The binder covers a patch of an RpiR family transcriptional regulator from Clostridium, where a helical face of hydrophobic and lysine side chains lies beside several loops. The binder itself is a helical minibinder of 73 residues. All structures and effects described here come from computation, not experiment.

Target sequence: MNEVIYRLLFLVNSNKEKDIYYTIAWTMLNNIKKVPKLNINQLADMCYTSSATISRFIKKLQYESFSEFKEQVDLNLKYYRLKASFNPKFIQEKSSTPDELTNDFYDLVINNLKQTSENLDIRKLDKLVEYIYRYKKIAFFGMQFSQYISMEIQTMLLMLGKLVTAFVDMQEQYQYVDDMDENSLAIILTVAGRVANTELIKKIKNKKAKLVIITQNPNTQYMEEADLVLLYGNPDVKSVESLVGGRYALLSVIDMIYYRYESLYNHTK

Starting binder: SQREKDYREVQRLMKALPYLNRKQLDKLFYLLHKLHEELEDIFAQGDPGDPYLAEMRAYINAAAEKFIDYMEF

In silico complex, binder last:
């Protein structure tokens, strides 16, 4: 349910020719709350195209039907509405006192960074950095925010002479694993890291690739399946609060990987 | 009532959460969202004084938060 909006945004952001698929994606995004209420002919009319073209677009997004696509959009809109009901209480309670809201927000972020500093295992960090140095085929995996962070570390490591794989298109990550083997290193970046990684992890382990998971949420499944788990943040914090602060903490861990790699390997001799 | 049928189905699906496929997760979410909205509307009009509705509301809120935590990436 969470992927449908990112698939539409990817088409909009990656399509430089502004073809019919760009127009369809852009029209849907501008009218996203209406999409669950439209039939295929109404959407085709809004896009100045045929229902057959809409059907091909839906299939390109890997949905079986327009009905399935509409259901996923509807569920996605409802999901974010429900999730907002569980935002940290200070966001709702202090909306009219922005200085207090600001203080509480930054305290939450600062506390996560402090806990990351206290809980980050430097031996595991250096082991991860050693793997990055030694392996020739390396891919960073991540969804949503973690996907963007993957491209950031790709750039940073390139500046140190190490080229790794990262993904512009979230949909390509699962298929990329087909190219991995026991000489490959897979690094999964996650903030919460529960359900969305399960199928990816199984596929990576089936290929016998080395698996590293960087997460703030310990999970016994991850501990048993990964060759290395680098924990950050504070496992005792409520999940909503950890989602707010964990994005900043993950970025700080990426910087630590860069600095440790630079310190240990930036000179060959 | 339909609310009670939905509530029992949510309880059943929440017990099986790690084993649910995508369609079952979508169904669970739909029911969680539906019950959450219904119960919050009821309690926004004032306390109904029904301990069973209060228990149901508490369960649904906890289950919805757990589901969100489970689904977040």
């Amino acid at each position: 349910m969470n992927e449908v909006i990112y698939r539409l945004l990817f088409l909009v952001n990656s399509n430089k020719e502004k073809d019919i698929y760009y127009t369809i994606a852009w029209t849907m995004l501008n009218n996203i709350k209406k999409v669950p209420k439209l039939n295929i002919n109404q959407l085709a009319d809004m896009c100045y195209t045929s229902s057959a073209t809409i059907s091909r677009f839906i299939k390109k997004l890997q949905y079986e039907s327009f009905s399935e696509f509409k259901e996923q959009v509807d569920l996605n809109l409802k999901y974010y509405r429900l999730k907002a009901s569980f935002n940290p209480k200070f966001i709702q309670e202090k909306s009219s006192t922005p200085d207090e809201l600001t203080n509480d927000f930054y305290d939450l972020v600062i506390n996560n960074l402090k806990q990351t500093s206290e809980n980050l295992d430097i031996r595991k960090l250096d082991k991860l950095v050693e793997y990055i140095y030694r392996y020739k085929k390396i891919a960073f995996f991540g969804m949503q925010f973690s996907q963007y962070i993957s491209m950031e570390i790709q750039t940073m490591l390139l500046m140190l002479g190490k080229l790794v794989t990262a993904f512009v298109d979230m949909q390509e990550q699962y298929q990329y694993v087909d190219d991995m083997d026991e000489n490959s290193l897979a690094i999964i970046l996650t903030v919460a890291g529960r359900v969305a990684n399960t199928e990816l992890i199984k596929k990576i382990k089936n290929k016998k690739a080395k698996l590293v998971i960087i997460t703030q949420n310990p999970n016994t499944q991850y501990m048993e399946e990964a060759d290395l788990v680098l924990l950050y943040g504070n496992p005792d914090v409520k999940s909503v609060e950890s989602l707010v602060g964990g994005r900043y903490a993950l970025l700080s861990v990426i910087d630590m990987i860069y600095y440790r790699y630079e310190s240990l390997y930036n000179h060959t001799k | 009532s339909q609310r009670e049928k939905d509530y029992r189905e949510v309880q059943r699906l929440m017990k099986a959460l790690p084993y649910l496929n995508r369609k079952q997760l979508d169904k669970l979410f739909y029911l969680l969202h539906k019950l959450h909205e219904e119960l919050e509307d009821i309690f926004a009009q004032g306390d109904p004084g029904d301990p069973y509705l209060a228990e149901m509301r508490a369960y649904i809120n906890a289950a919805a938060e757990k589901f969100i935590d489970y689904m977040e990436f």

At the start, F29 on the binder's helix 2 and I68 on helix 3 lie against target Y79 and L82. In the binder's tail, E72 forms a salt bridge with target K83.

Round 1 tests D69V+Y70D on helix 3, and the predicted interaction with the target benefits. D69 touched only target S239, whereas valine also reaches V237, V240 and L243, hydrophobic neighbours that plausibly suit it better. Binder D70 keeps the backbone hydrogen bond to target V195 and adds a salt bridge with R194. Either substitution could be responsible, and both are kept.

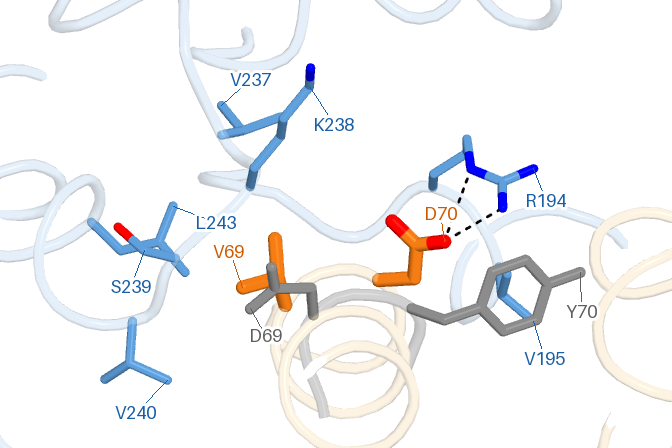
D69V+Y70D, with old side chains gray, new ones orange, and target residues including R194, V195, V237 and V240 blue. Only one of the repeated predictions is pictured each time, with dashes for its possible hydrogen bonds; the text counts only contacts that most of the models share.

In round 2, V69M+D70L is predicted to give a poorer binder than the best design so far. Methionine keeps valine's partners and adds target K238, but leucine gives up the salt bridge to target R194 and the backbone hydrogen bonds to R194 and V195. Those polar losses may outweigh the added packing. Neither substitution is kept.

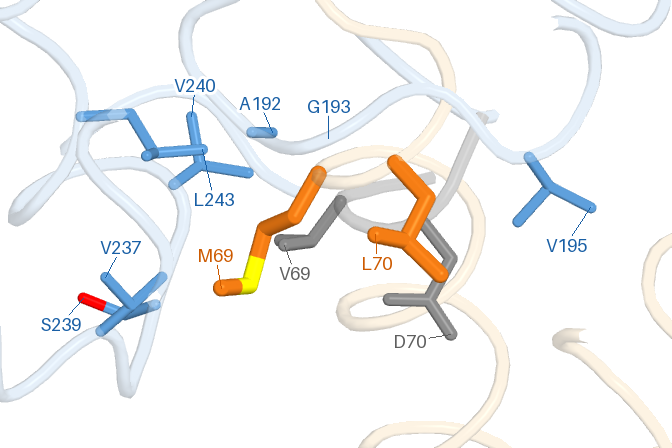
V69M+D70L beside target V195, V237, S239 and V240.

Round 3, L17R+E65R, likely makes binding neither tighter nor looser and is set aside. On helix 1, R17 trades packing against target V195 for a position near the like-charged R194. On helix 3, R65 still touches target F86 but loses glutamate's hydrogen bond to the V240 backbone. New contacts from binder H36 and N61 to target F86 may compensate.

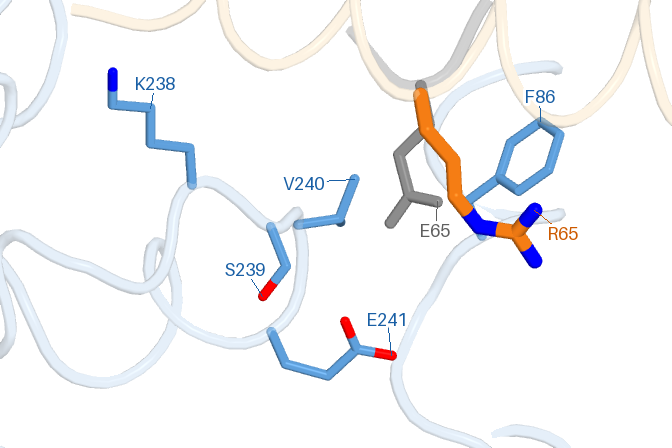
E65R beside target F86, S239 and V240.

With D70Y+F73D in round 4, the target is expected to find the binder a tighter partner. The terminal phenylalanine lay against target N2, M143, Q144 and A196. Aspartate keeps M143, hydrogen-bonds to S146 and extends the backbone bonding at target T190 and V191 to A192 and G193, suggesting that a small polar residue fits this site well. The restored Y70 rests on target N197, giving up the R194 salt bridge. Both substitutions carry forward.

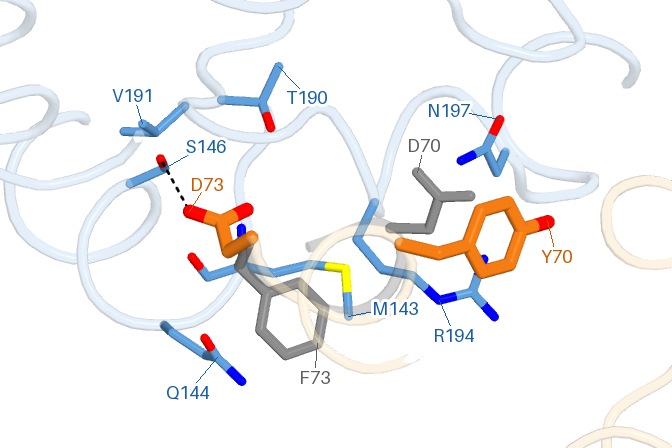
D70Y+F73D among target M143, S146, T190, V191 and N197.

Once P18N is in the sequence, in round 5, predicted affinity is about unchanged. This helix 1 position swaps a backbone hydrogen bond to target Q221 for packing against the same residue, apparently an even trade. Proline stays.

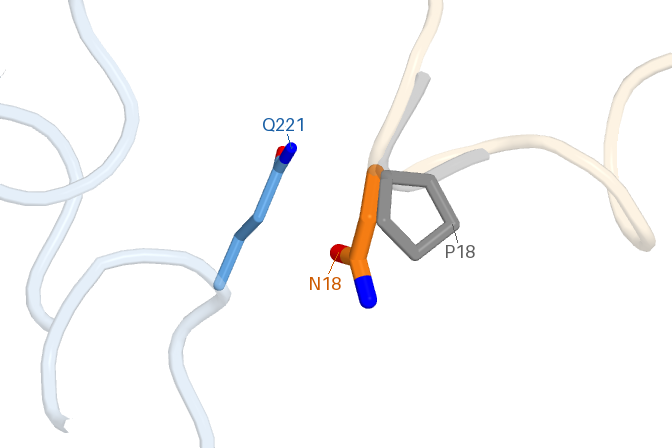
P18N next to target Q221.

Round 6 brings E65V+D73K, and the modelled interaction suffers greatly. V65 retains target F86 but has no side-chain acceptor for the V240 backbone. K73 touches target Q144 and keeps its backbone bond to A192, while those to S146, T190, V191 and G193 disappear. Lysine may be too long or unsuitably charged here, though its share of the loss is unknown. The pair is dropped.

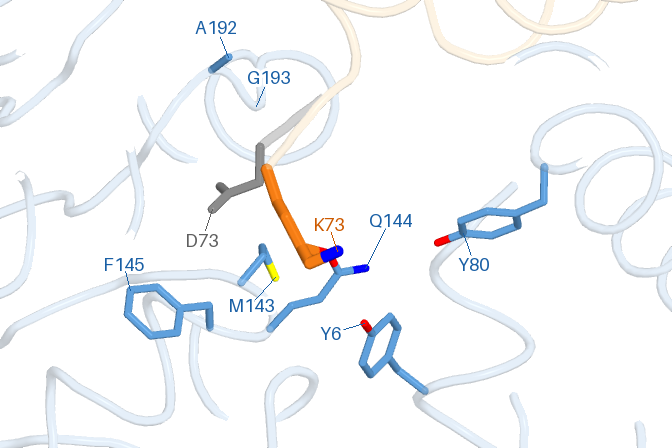
D73K beside target M143, Q144, A192 and G193.

In round 7, D26N+E65D is predicted to leave a far poorer binder than the best design so far, and is discarded. On helix 2, D26 hydrogen-bonded to target Q72 and leaned on L75, whereas asparagine only grazes M1 and L75. Binder D65 keeps the contacts glutamate made. This points toward position 26, although a cost from shortening residue 65 cannot be excluded.

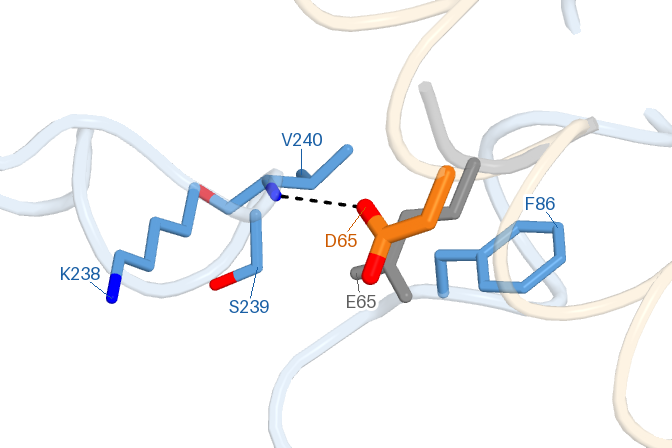
E65D beside target F86, S239 and V240.

Round 8, P18Q+D73I, likely loosens binding and is not retained. Q18 loses the backbone hydrogen bond to target Q221. I73 sits against target M143, Q144 and R194 without any of aspartate's hydrogen bonds, and nonpolar contact seems a poor replacement for them.

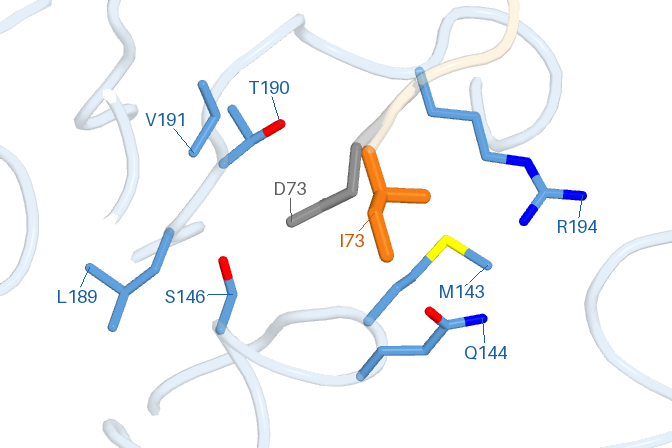
D73I among target M143, Q144, S146 and R194.

Given V69I in round 9, the target should, by prediction, find the binder much the same partner. Isoleucine keeps target V237 and S239 but no longer meets V240. The extra carbon offers no evident advantage, so valine remains.

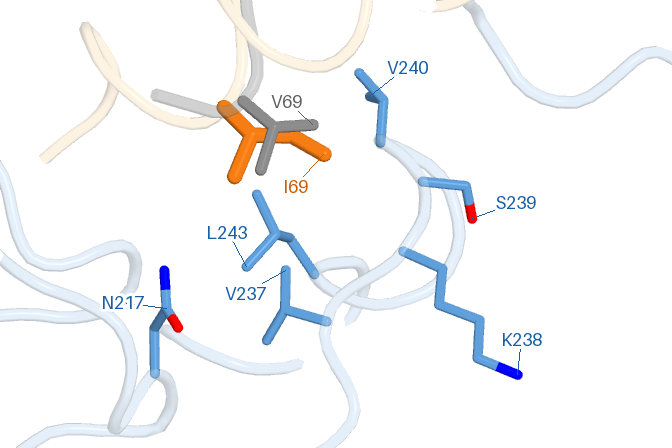
V69I beside target V237, S239 and V240.

With E65L+F67L in round 10, computed affinity is much lower. L65 shifts from target F86 toward K238 and loses the hydrogen bond to V240. Further along helix 3, F67 touched target M1, while the smaller leucine finds no lasting partner. Either loss could matter, and both substitutions are left behind.

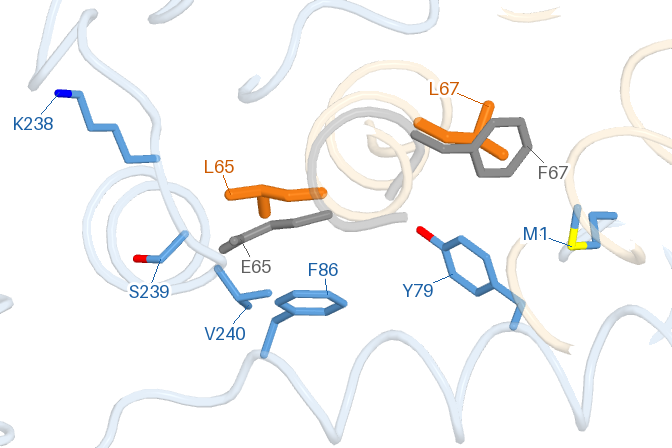
E65L+F67L with target M1, Y79, F86, K238 and V240.

Round 11 tests I68Y+M71W on helix 3, and the predicted interaction suffers severely. Binder I68 lay against target Y79 and K83, and M71 against Y79 and R194. The variant cannot be placed reliably on the target, so its contacts are unknown. The bulky rings may overcrowd the space around Y79, and neither is kept.

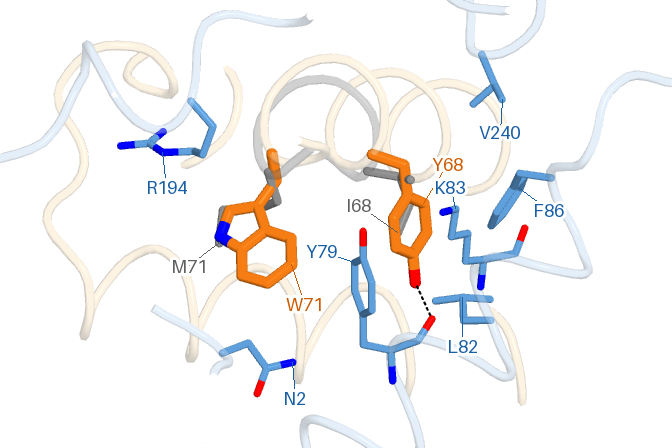
I68Y+M71W with target Y79, L82, K83 and R194.

In round 12, F29L is predicted to make a better binder than the best design so far. Phenylalanine spanned target M1, L75, K78, Y79 and L82, while leucine touches only L75 and Y79. Nearby, binder Y30 now meets target K78, and binder H36 hydrogen-bonds to target S85. The smaller side chain may let helix 2 settle more comfortably. L29 carries forward.

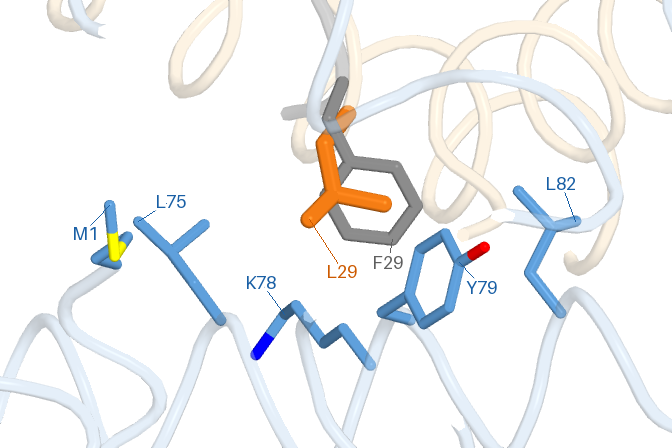
F29L against target M1, L75, K78, Y79 and L82.

Round 13, N61E on helix 3, likely leaves binding about as tight as before, and asparagine stays. Glutamate only brushes target F86, on which N61 rested, and binder H36 loses its contacts with target S85 and F86. These contacts therefore seem dispensable, which argues against the S85 bond alone explaining the gain from F29L.

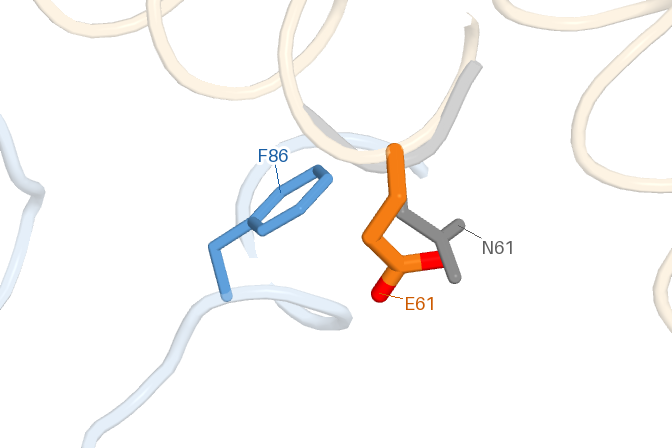
N61E near target F86.

With A64M+Y70I on helix 3 in round 14, the target is expected to find a far looser partner. M64 touches the same target residues as alanine, L82 and F86, so its bulk may push the helices apart. I70 exchanges packing on target N197 for a backbone hydrogen bond with V195. The contacts do not clearly explain so large a drop. The pair is discarded.

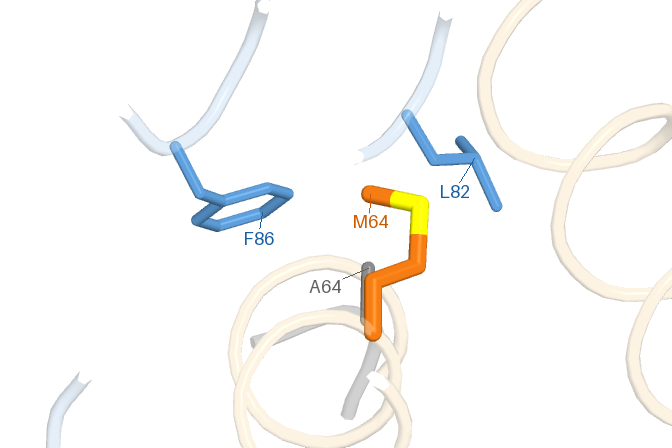
A64M against target L82 and F86.

Once R22Q+D73N is in place, in round 15, modelled affinity is essentially unchanged. Binder residue 22, on helix 2, hardly reaches the target in either form. N73 hydrogen-bonds to target Q144 instead of S146 and keeps backbone bonds to T190, V191 and A192, though not G193. Size and polarity thus seem more important here than charge. Neither substitution is adopted.

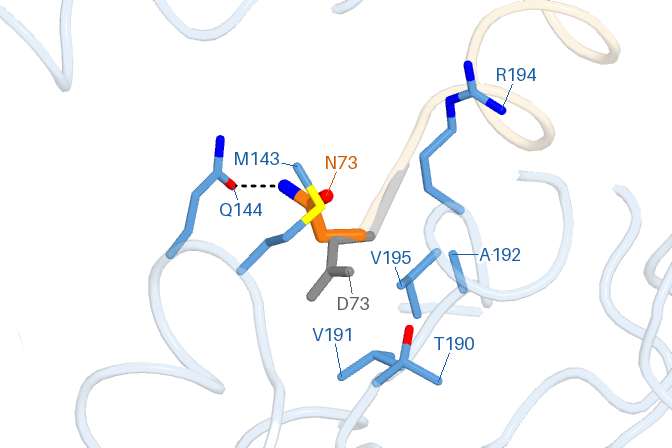
D73N among target M143, Q144, T190, V191 and A192.

The best design overall is that of round 12, which differs from the start by F29L+D69V+F73D and is predicted to bind far better, with a confidently modelled interface.

Final binder: SQREKDYREVQRLMKALPYLNRKQLDKLLYLLHKLHEELEDIFAQGDPGDPYLAEMRAYINAAAEKFIVYMED

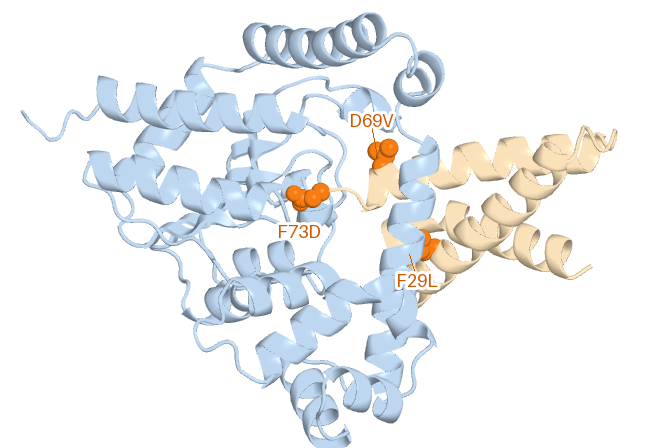
The final complex, with the target pale blue, the binder pale orange and the side chains that differ from the start as orange spheres.

Against this target, the predictions favor moderately sized hydrophobic side chains along the helix bearing L75, Y79, L82 and F86. On the binder, that means leucine over phenylalanine at 29, the only gain traced to a single substitution, with A64, F67, I68 and M71 retained. Valine or isoleucine at binder position 69 suits the patch around target V237.

They also favor a short polar residue, aspartate or asparagine, at binder position 73, hydrogen-bonded along target T190 to A192. The best design keeps binder D26 on target Q72, binder E72 on target K83 and binder E65 on the target V240 backbone, although arginine at 65 is tolerated alongside L17R. Binder positions 18, 22 and 61 accept some change. The choices to avoid, each seen only in a paired substitution, are added bulk at 64, 68 and 71, lysine or isoleucine at 73, asparagine at 26, aliphatic residues at 65 or 70, aspartate at 65, leucine at 67 and methionine at 69.